# Tuning a nanobody against a MerR family regulator

The starting design is a nanobody modelled against a largely helical surface of a MerR family transcriptional regulator from Acidobacteriota.

Target sequence, possibly a single domain: MPLTVTNLARACGLSRSTVLYYESMGLLKAARRGTGNYRVYGERDLQRLRQVCLYRGAGLKLGDIRSILDRPLSDAAGVLERRLVELSGEIERLRDHQRAIARLLKKTDQLRRLPMVTKEKWVEIMKAAGFSAEDMHRWHAEFEKSAPQEHQEFLEFLHIPAEEVRSIRERSR

Starting design: QLQLVESGGGLVQAGGSMRLSCAASRNVYNFPMGWHRQAPGKQRELVAKIFFNFIGYADSVKGRFTISRDNTKNTVYLQMNSLKVEDTAVYYCAAVSYREKEEYWGQGTQVTVSS

In silico complex, binder last:
Amino acid sequence: MPLTVTNLARACGLSRSTVLYYESMGLLKAARRGTGNYRVYGERDLQRLRQVCLYRGAGLKLGDIRSILDRPLSDAAGVLERRLVELSGEIERLRDHQRAIARLLKKTDQLRRLPMVTKEKWVEIMKAAGFSAEDMHRWHAEFEKSAPQEHQEFLEFLHIPAEEVRSIRERSR
Amino acid sequence: QLQLVESGGGLVQAGGSMRLSCAASRNVYNFPMGWHRQAPGKQRELVAKIFFNFIGYADSVKGRFTISRDNTKNTVYLQMNSLKVEDTAVYYCAAVSYREKEEYWGQGTQVTVSS
Repeated sequence: MPLTVTNLARACGLSRSTVLYYESMGLLKAARRGTGNYRVYGERDLQRLRQVCLYRGAGLKLGDIRSILDRPLSDAAGVLERRLVELSGEIERLRDHQRAIARLLKKTDQLRRLPMVTKEKWVEIMKAAGFSAEDMHRWHAEFEKSAPQEHQEFLEFLHIPAEEVRSIRERSR
Repeated sequence: QLQLVESGGGLVQAGGSMRLSCAASRNVYNFPMGWHRQAPGKQRELVAKIFFNFIGYADSVKGRFTISRDNTKNTVYLQMNSLKVEDTAVYYCAAVSYREKEEYWGQGTQVTVSS
């Protein structure tokens, strides 16, 4: 069934201008022209656009997506792995910025007034509930055993540096 | 908001037994939880704690008190045996939520041990 640019865009949740931009970038082949000189696309174009959308949702740049679509799957794996490493680096940089801001706020005693919870605030909460440092270590051990992924996420939420997160989790095993 | 409600306190003779209950408004299995007590003129002290499968006691109650949990009822219990006059206190249930990053306390229940 022939598809207009509007039908193709709607099927993938994109604007018409986005689909036309992707065509201009070589992510879709040049459309065939129908009666009245409007663009016509087929089912193979829809499938390719859906692949473009899949890789865009994973955070890949358009140039990388174009290289994957025209190459064997083994080349795709390398591009995906490189992007994963890049994303991990970006996450760490953003967390470093958060930690730096938290340190500056600690100097002014402003941290207690913000809704942000840090490692220090968490320790204060546990101590206020009567738990010792030893109790906190044991709680981390039980948390890691019961729900390791949630434990990782909790430690990251407290803005603990990745190396210290690994140390806490290793001691908790 | 997590709510904790203690019950089961009252008057008991020395050597007797009593069971306290702490009903939570939702599941608290992975929350650090504990029973505290505060005797007149003294500081509040943690006497029993439970988080996940770990259980611990203060030396003053070890062997006499048992903490347990029923996750189907969202309730934590404190079984107190061989009660002594010095166990007289207001007993509080506490929980710490790692999701809300807050501590929660019940209003307390009075335990009075008479000689």

All structures and binding effects here come from computation, not experiment. Residues are numbered sequentially along each chain, without an antibody scheme.

The binder uses all three of its binding loops. Pro32 of CDR1 rests against the target's Met126, Phe131 and Trp139. In CDR2, Lys49 forms a salt bridge with target Asp135, while Phe51, Phe52 and Phe54 line the helix that follows. CDR3 sets Val96 and Tyr98 among the target's aromatic rings and pairs Arg99 with target Glu150. Each trial edits the running best, which is replaced only when a variant improves on it.

## The aromatic cluster and CDR1

The first trial changes binder tyrosine 98 to histidine. The tyrosine lies against the target's Trp122, Trp139, Phe143 and Phe154 and hydrogen-bonds to Glu150. The variant is predicted to bind far worse. It has no reliable placement to inspect, but a smaller, more polar ring probably cannot both fill the cluster and reach the glutamate.

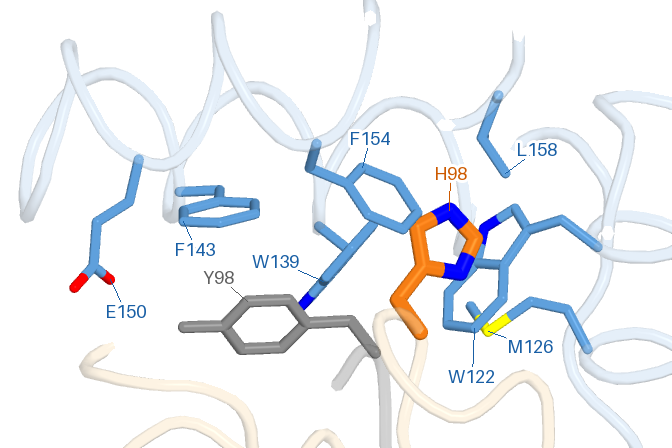
Tyrosine 98 (gray) to histidine (orange), overlaid on the earlier pose, with target residues including Trp122, Trp139 and Glu150 in blue. These views use one predicted model apiece and draw its polar contacts as dashes; the text goes by what most predictions agree on, which may be fewer bonds.

Binder tyrosine 29, which only grazes target Ser146, is changed to leucine. Predicted binding stays about the same, so the edit is dropped. Leucine makes no lasting contact, suggesting that this side chain matters little. Elsewhere, binder Lys101 gains contact with target Trp122.

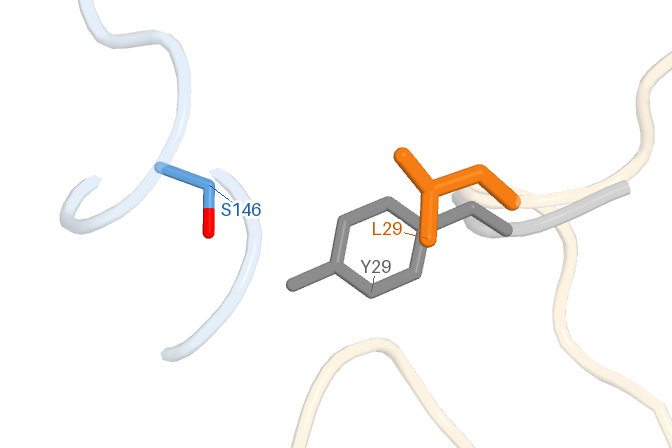
Tyrosine 29 to leucine, beside target Ser146.

Next door, binder asparagine 30, in faint contact with target Trp139 and Glu150, is changed to glycine. This is expected to enhance affinity greatly, and the variant becomes the running best. The glycine backbone hydrogen-bonds to Trp139, perhaps because glycine permits a loop shape that asparagine disfavors. Binder Lys101 again meets target Trp122, though that brought no evident benefit in the previous trial.

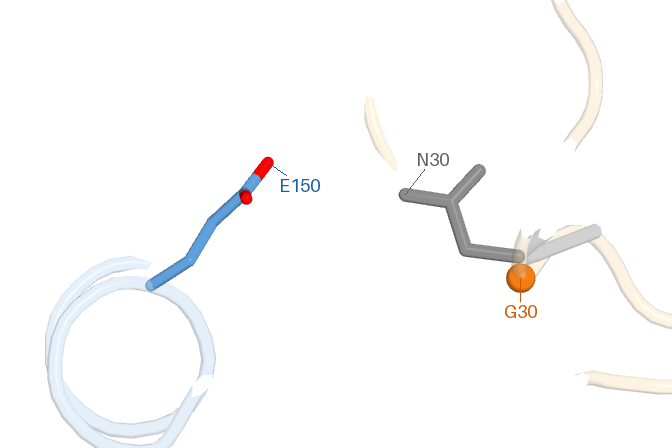
Asparagine 30 to glycine, near target Glu150.

## CDR2 along the helix

Binder phenylalanine 54, which leans on target Arg138 and Glu142, is changed to glutamate. Much worse binding is predicted. The model finds no dependable arrangement; plausibly, lost ring surface and repulsion from Glu142 outweigh any attraction to Arg138.

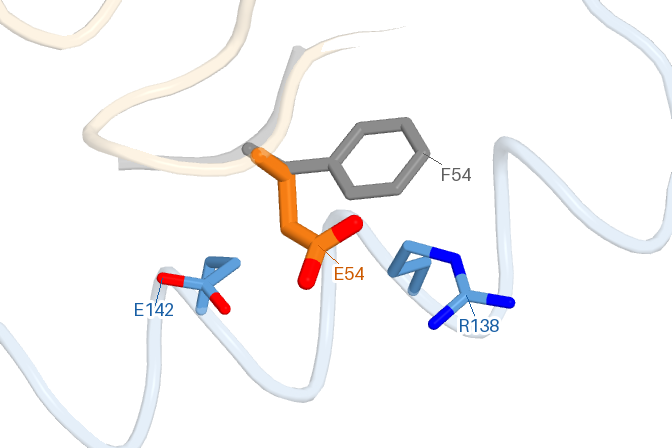
Phenylalanine 54 to glutamate, overlaid on the earlier pose, with target Arg138 and Glu142.

The next edit takes binder phenylalanine 52 to lysine. The ring touches the target's Trp139, Glu142, Phe143 and Ser146. Replacing it is expected to reduce affinity sharply. Lysine keeps Glu142 and hydrogen-bonds to Ser146 but loses both aromatic partners, and binder Lys49 parts from target Phe131. A polar bond seems poor compensation for that nonpolar contact.

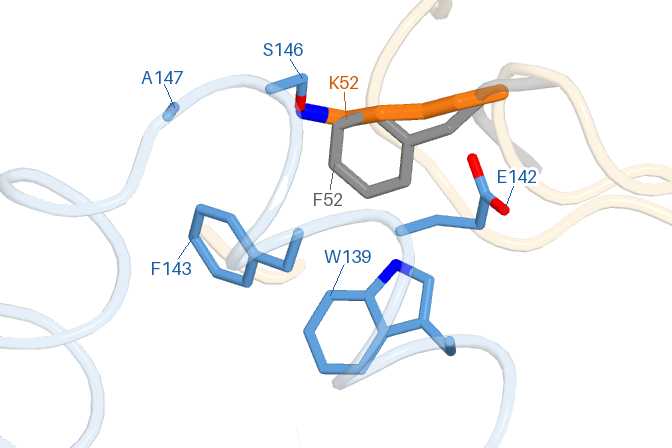
Phenylalanine 52 to lysine, with target Trp139, Glu142, Phe143 and Ser146.

## CDR3 and the nonpolar center

Binder glutamate 103, hydrogen-bonded to the backbone of target Ala129, is changed to phenylalanine. Expected affinity hardly moves, and glutamate stays. The ring covers target Ala128 and Ala129, while binder Phe54 loses target Glu142, so gains and losses may cancel.

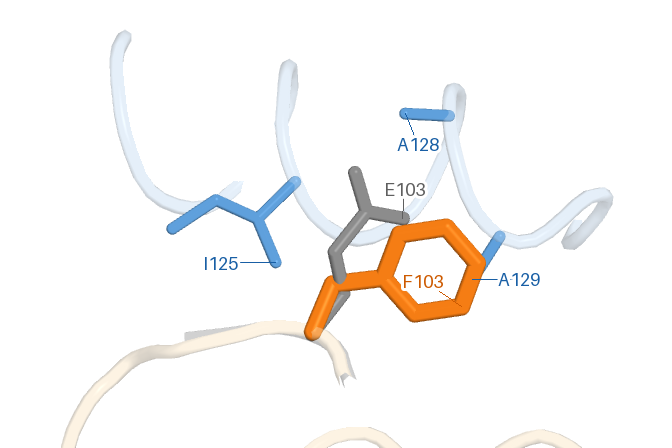
Glutamate 103 to phenylalanine, with target Ile125, Ala128 and Ala129.

Binder tyrosine 98, still seated in the aromatic cluster and bonded to target Glu150, is now changed to proline. The design is predicted to bind far worse. No convincing complex emerges. Like histidine, proline lacks the long, hydroxyl-tipped side chain that apparently suits this site, and it may also distort the loop.

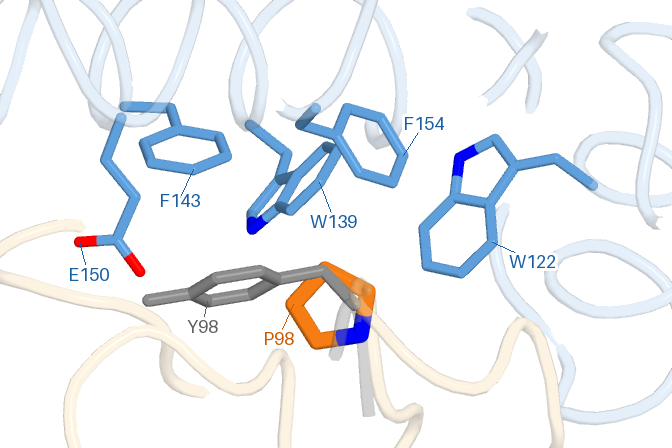
Tyrosine 98 to proline, overlaid on the earlier pose, with target Trp122, Trp139, Phe143, Glu150 and Phe154.

Another trial changes binder arginine 99, the salt-bridge partner of target Glu150, to tryptophan. A large reduction in affinity is expected. The variant's position is uncertain, but a bulky neutral ring cannot preserve the charge pair, a likely source of the loss.

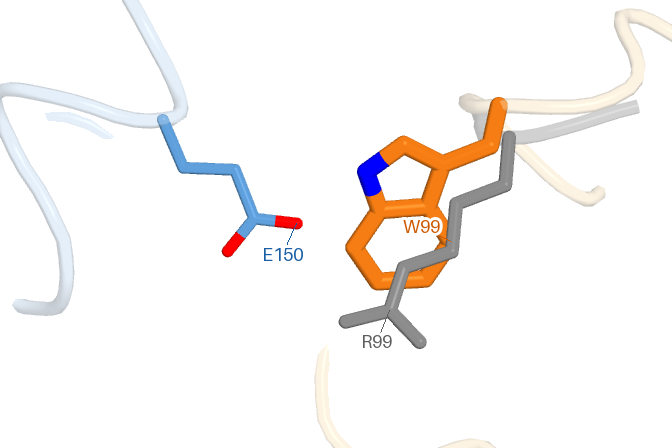
Arginine 99 to tryptophan, overlaid on the earlier pose, with target Glu150.

Binder proline 32, nestled against target Met126, Phe131 and Trp139, is changed to methionine. Predicted binding is much worse. With no trustworthy structure, the cause is a guess: methionine may be too long for the space, or CDR1 may need proline's rigidity.

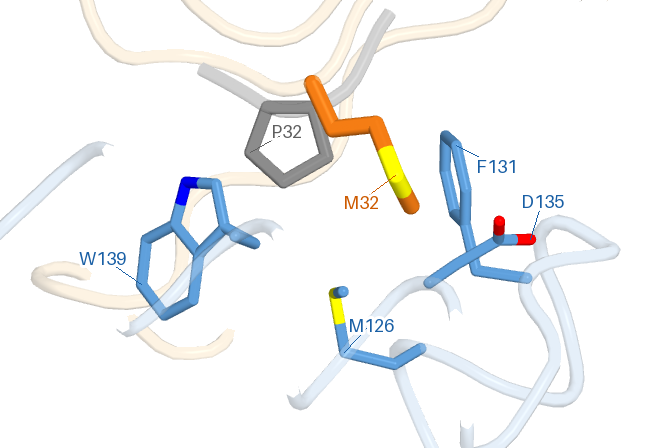
Proline 32 to methionine, overlaid on the earlier pose, with target Met126, Phe131 and Trp139.

Binder lysine 101, stretched along the target's Val117, Trp122, Phe154 and Leu158, is changed to alanine. The edit is expected to enhance affinity and is carried forward. Alanine touches target Val117 and Phe157, probably sparing the cost of holding a charge in nonpolar surroundings. Nearby, binder Val96 trades target Phe131 for Ile125, and binder Glu103 loses its hydrogen bond to target Ala129.

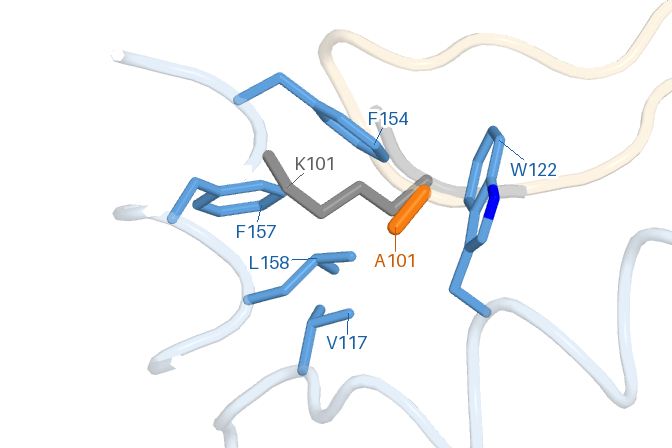
Lysine 101 to alanine, with target Val117, Trp122, Phe154, Phe157 and Leu158.

Binder valine 96, now against target Trp122, Ile125 and Met126, is changed to isoleucine. The two are predicted to bind about equally, so valine remains. Isoleucine keeps these partners and adds target Ala129 and Phe131. There seems to be room for an extra methyl group, but little reward for it.

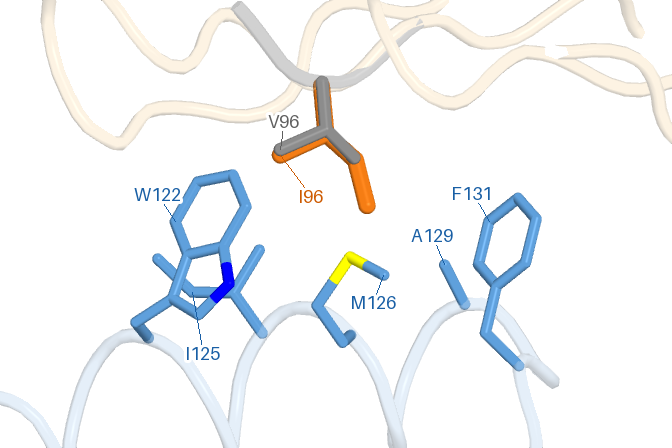
Valine 96 to isoleucine, with the earlier binder overlaid on the new pose, among target Trp122, Ile125, Met126, Ala129 and Phe131.

## Around the target's Ala129, Phe131 and Trp139

Binder phenylalanine 52, spanning target Trp139, Glu142, Phe143 and Ser146, is changed to histidine. This variant is predicted to bind worse. Histidine retains all but Trp139, suggesting that reaching the tryptophan matters. Binder Lys49 also loses target Phe131, and contacts regained by binder Phe51, Val96 and Glu103 do not make up the difference.

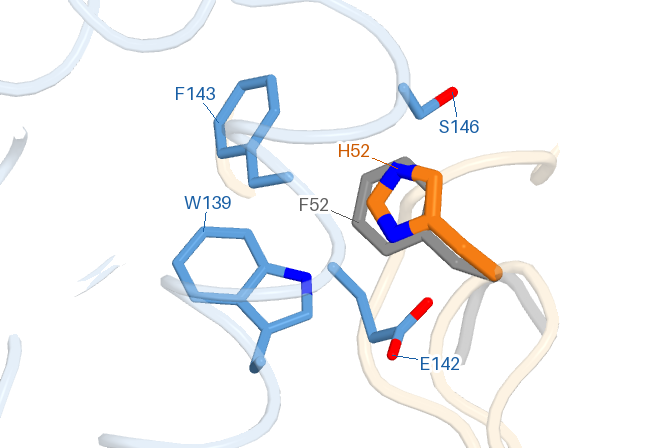
Phenylalanine 52 to histidine, with target Trp139, Glu142, Phe143 and Ser146.

Binder glutamate 103, by now only brushing target Ile125, Ala128 and Ala129, is changed to leucine. Better binding is predicted, and leucine joins the running best. It settles against both alanines, whose methyl groups likely suit a nonpolar neighbor. Phenylalanine reached the same pair without benefit, so either leucine fits better or the glutamate became cheaper to replace once its hydrogen bond was gone.

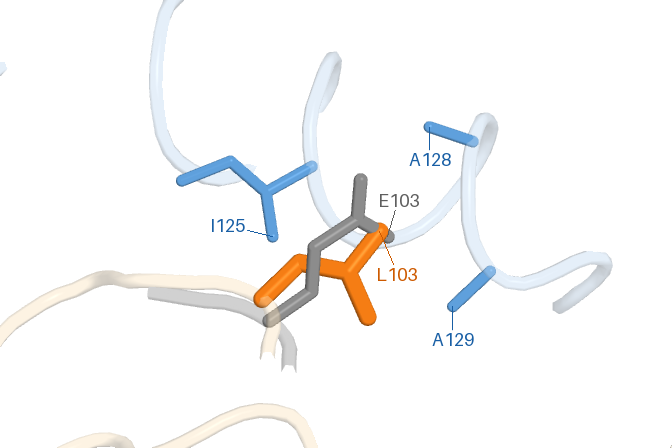
Glutamate 103 to leucine, with target Ile125, Ala128 and Ala129.

Binder phenylalanine 51, touching target Phe131, Arg138, Trp139 and Glu142, is changed to tyrosine. Predicted affinity is essentially unchanged, and the edit is set aside. Tyrosine hydrogen-bonds to target Asp135 but leaves Glu142. The new bond may only repay the cost of displacing water.

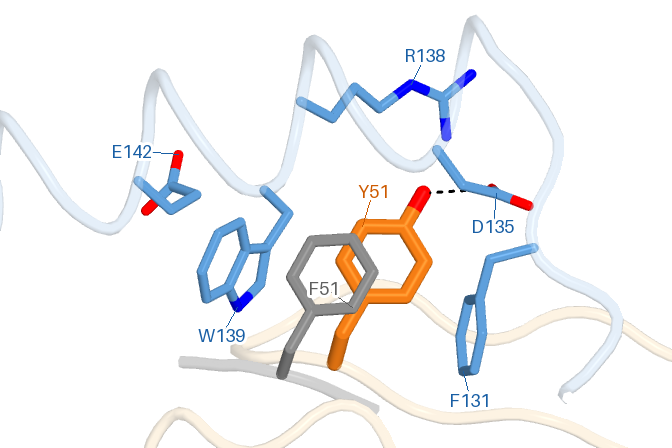
Phenylalanine 51 to tyrosine, with target Phe131, Asp135, Arg138, Trp139 and Glu142.

Binder methionine 33, at the fringe of target Phe131, is changed to leucine. No real change in affinity is expected, so methionine stays. Leucine's contact is just as marginal, which probably explains the tie.

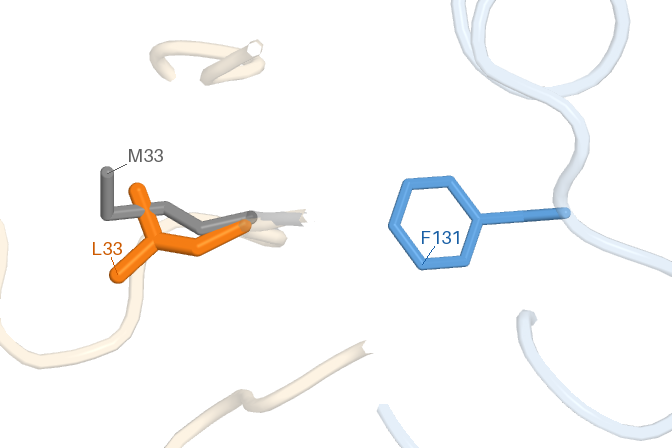
Methionine 33 to leucine, near target Phe131.

Binder phenylalanine 51, still against target Phe131, Arg138, Trp139 and Glu142, is changed to tryptophan. The variant is predicted to bind about as well and is not kept. The larger ring holds those contacts and adds target Asp135, while binder Val96 regains target Phe131. This site appears to tolerate aromatic rings of different sizes.

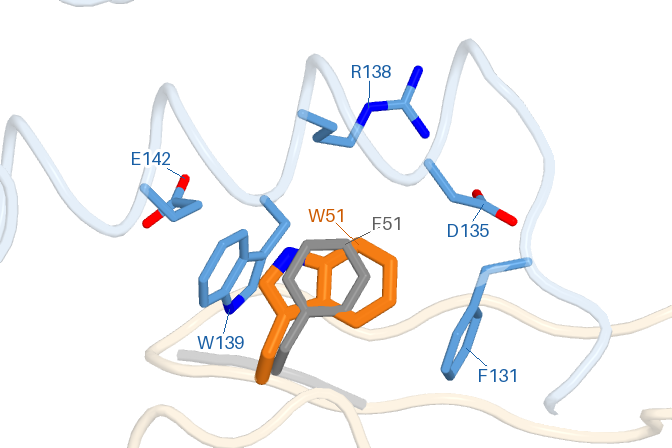
Phenylalanine 51 to tryptophan, with target Phe131, Asp135, Arg138, Trp139 and Glu142.

Binder phenylalanine 52, lying on target Trp139, Glu142, Phe143 and Ser146, is changed to glycine. The edit is expected to reduce affinity. Glycine merely skims Glu142, and binder Phe51 slips off target Arg138 and Glu142. Every replacement tried here loses Trp139, a plausible shared cause; lysine's steeper drop may reflect the added burden of its charge.

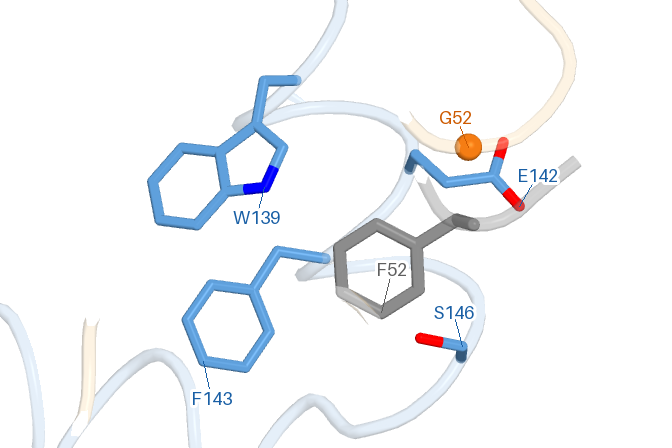
Phenylalanine 52 to glycine, with target Trp139, Glu142, Phe143 and Ser146.

## The whole interface

The overall best design combines asparagine 30 to glycine, lysine 101 to alanine and glutamate 103 to leucine. It is predicted to bind far better than the start, with a confidently modelled interface.

Final design: QLQLVESGGGLVQAGGSMRLSCAASRNVYGFPMGWHRQAPGKQRELVAKIFFNFIGYADSVKGRFTISRDNTKNTVYLQMNSLKVEDTAVYYCAAVSYREAELYWGQGTQVTVSS

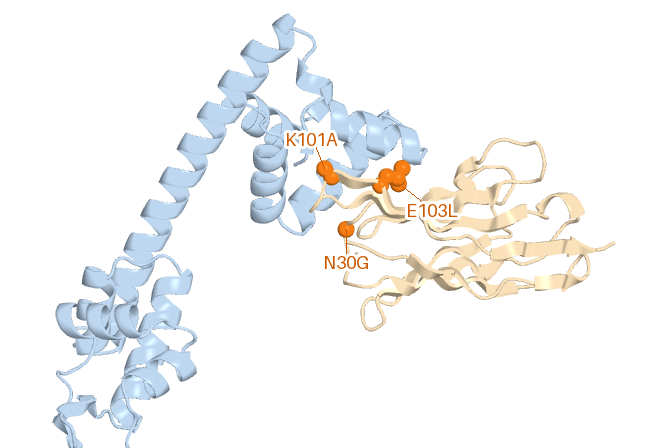
The final complex, with the target pale blue, the binder pale orange and the side chains that differ from the start as orange spheres.

The predictions favor a binder that covers the target's aromatic surface around Trp139 with Pro32, Phe52 and Tyr98, supported by Phe54 against target Arg138 and by Arg99 paired with target Glu150. They also favor glycine at binder position 30, where the backbone bonds to the target, a small nonpolar residue at 101, and leucine at 103 against the target's alanines.

Binder position 51 accepts phenylalanine, tyrosine or tryptophan, 96 takes valine or isoleucine, and leucine makes little difference at 29 or 33. The edits to avoid, by these predictions, are those that swap the rings at 52, 54 or 98 for smaller or charged residues, put a long side chain at 32, or trade the positive charge at 99 for neutral bulk.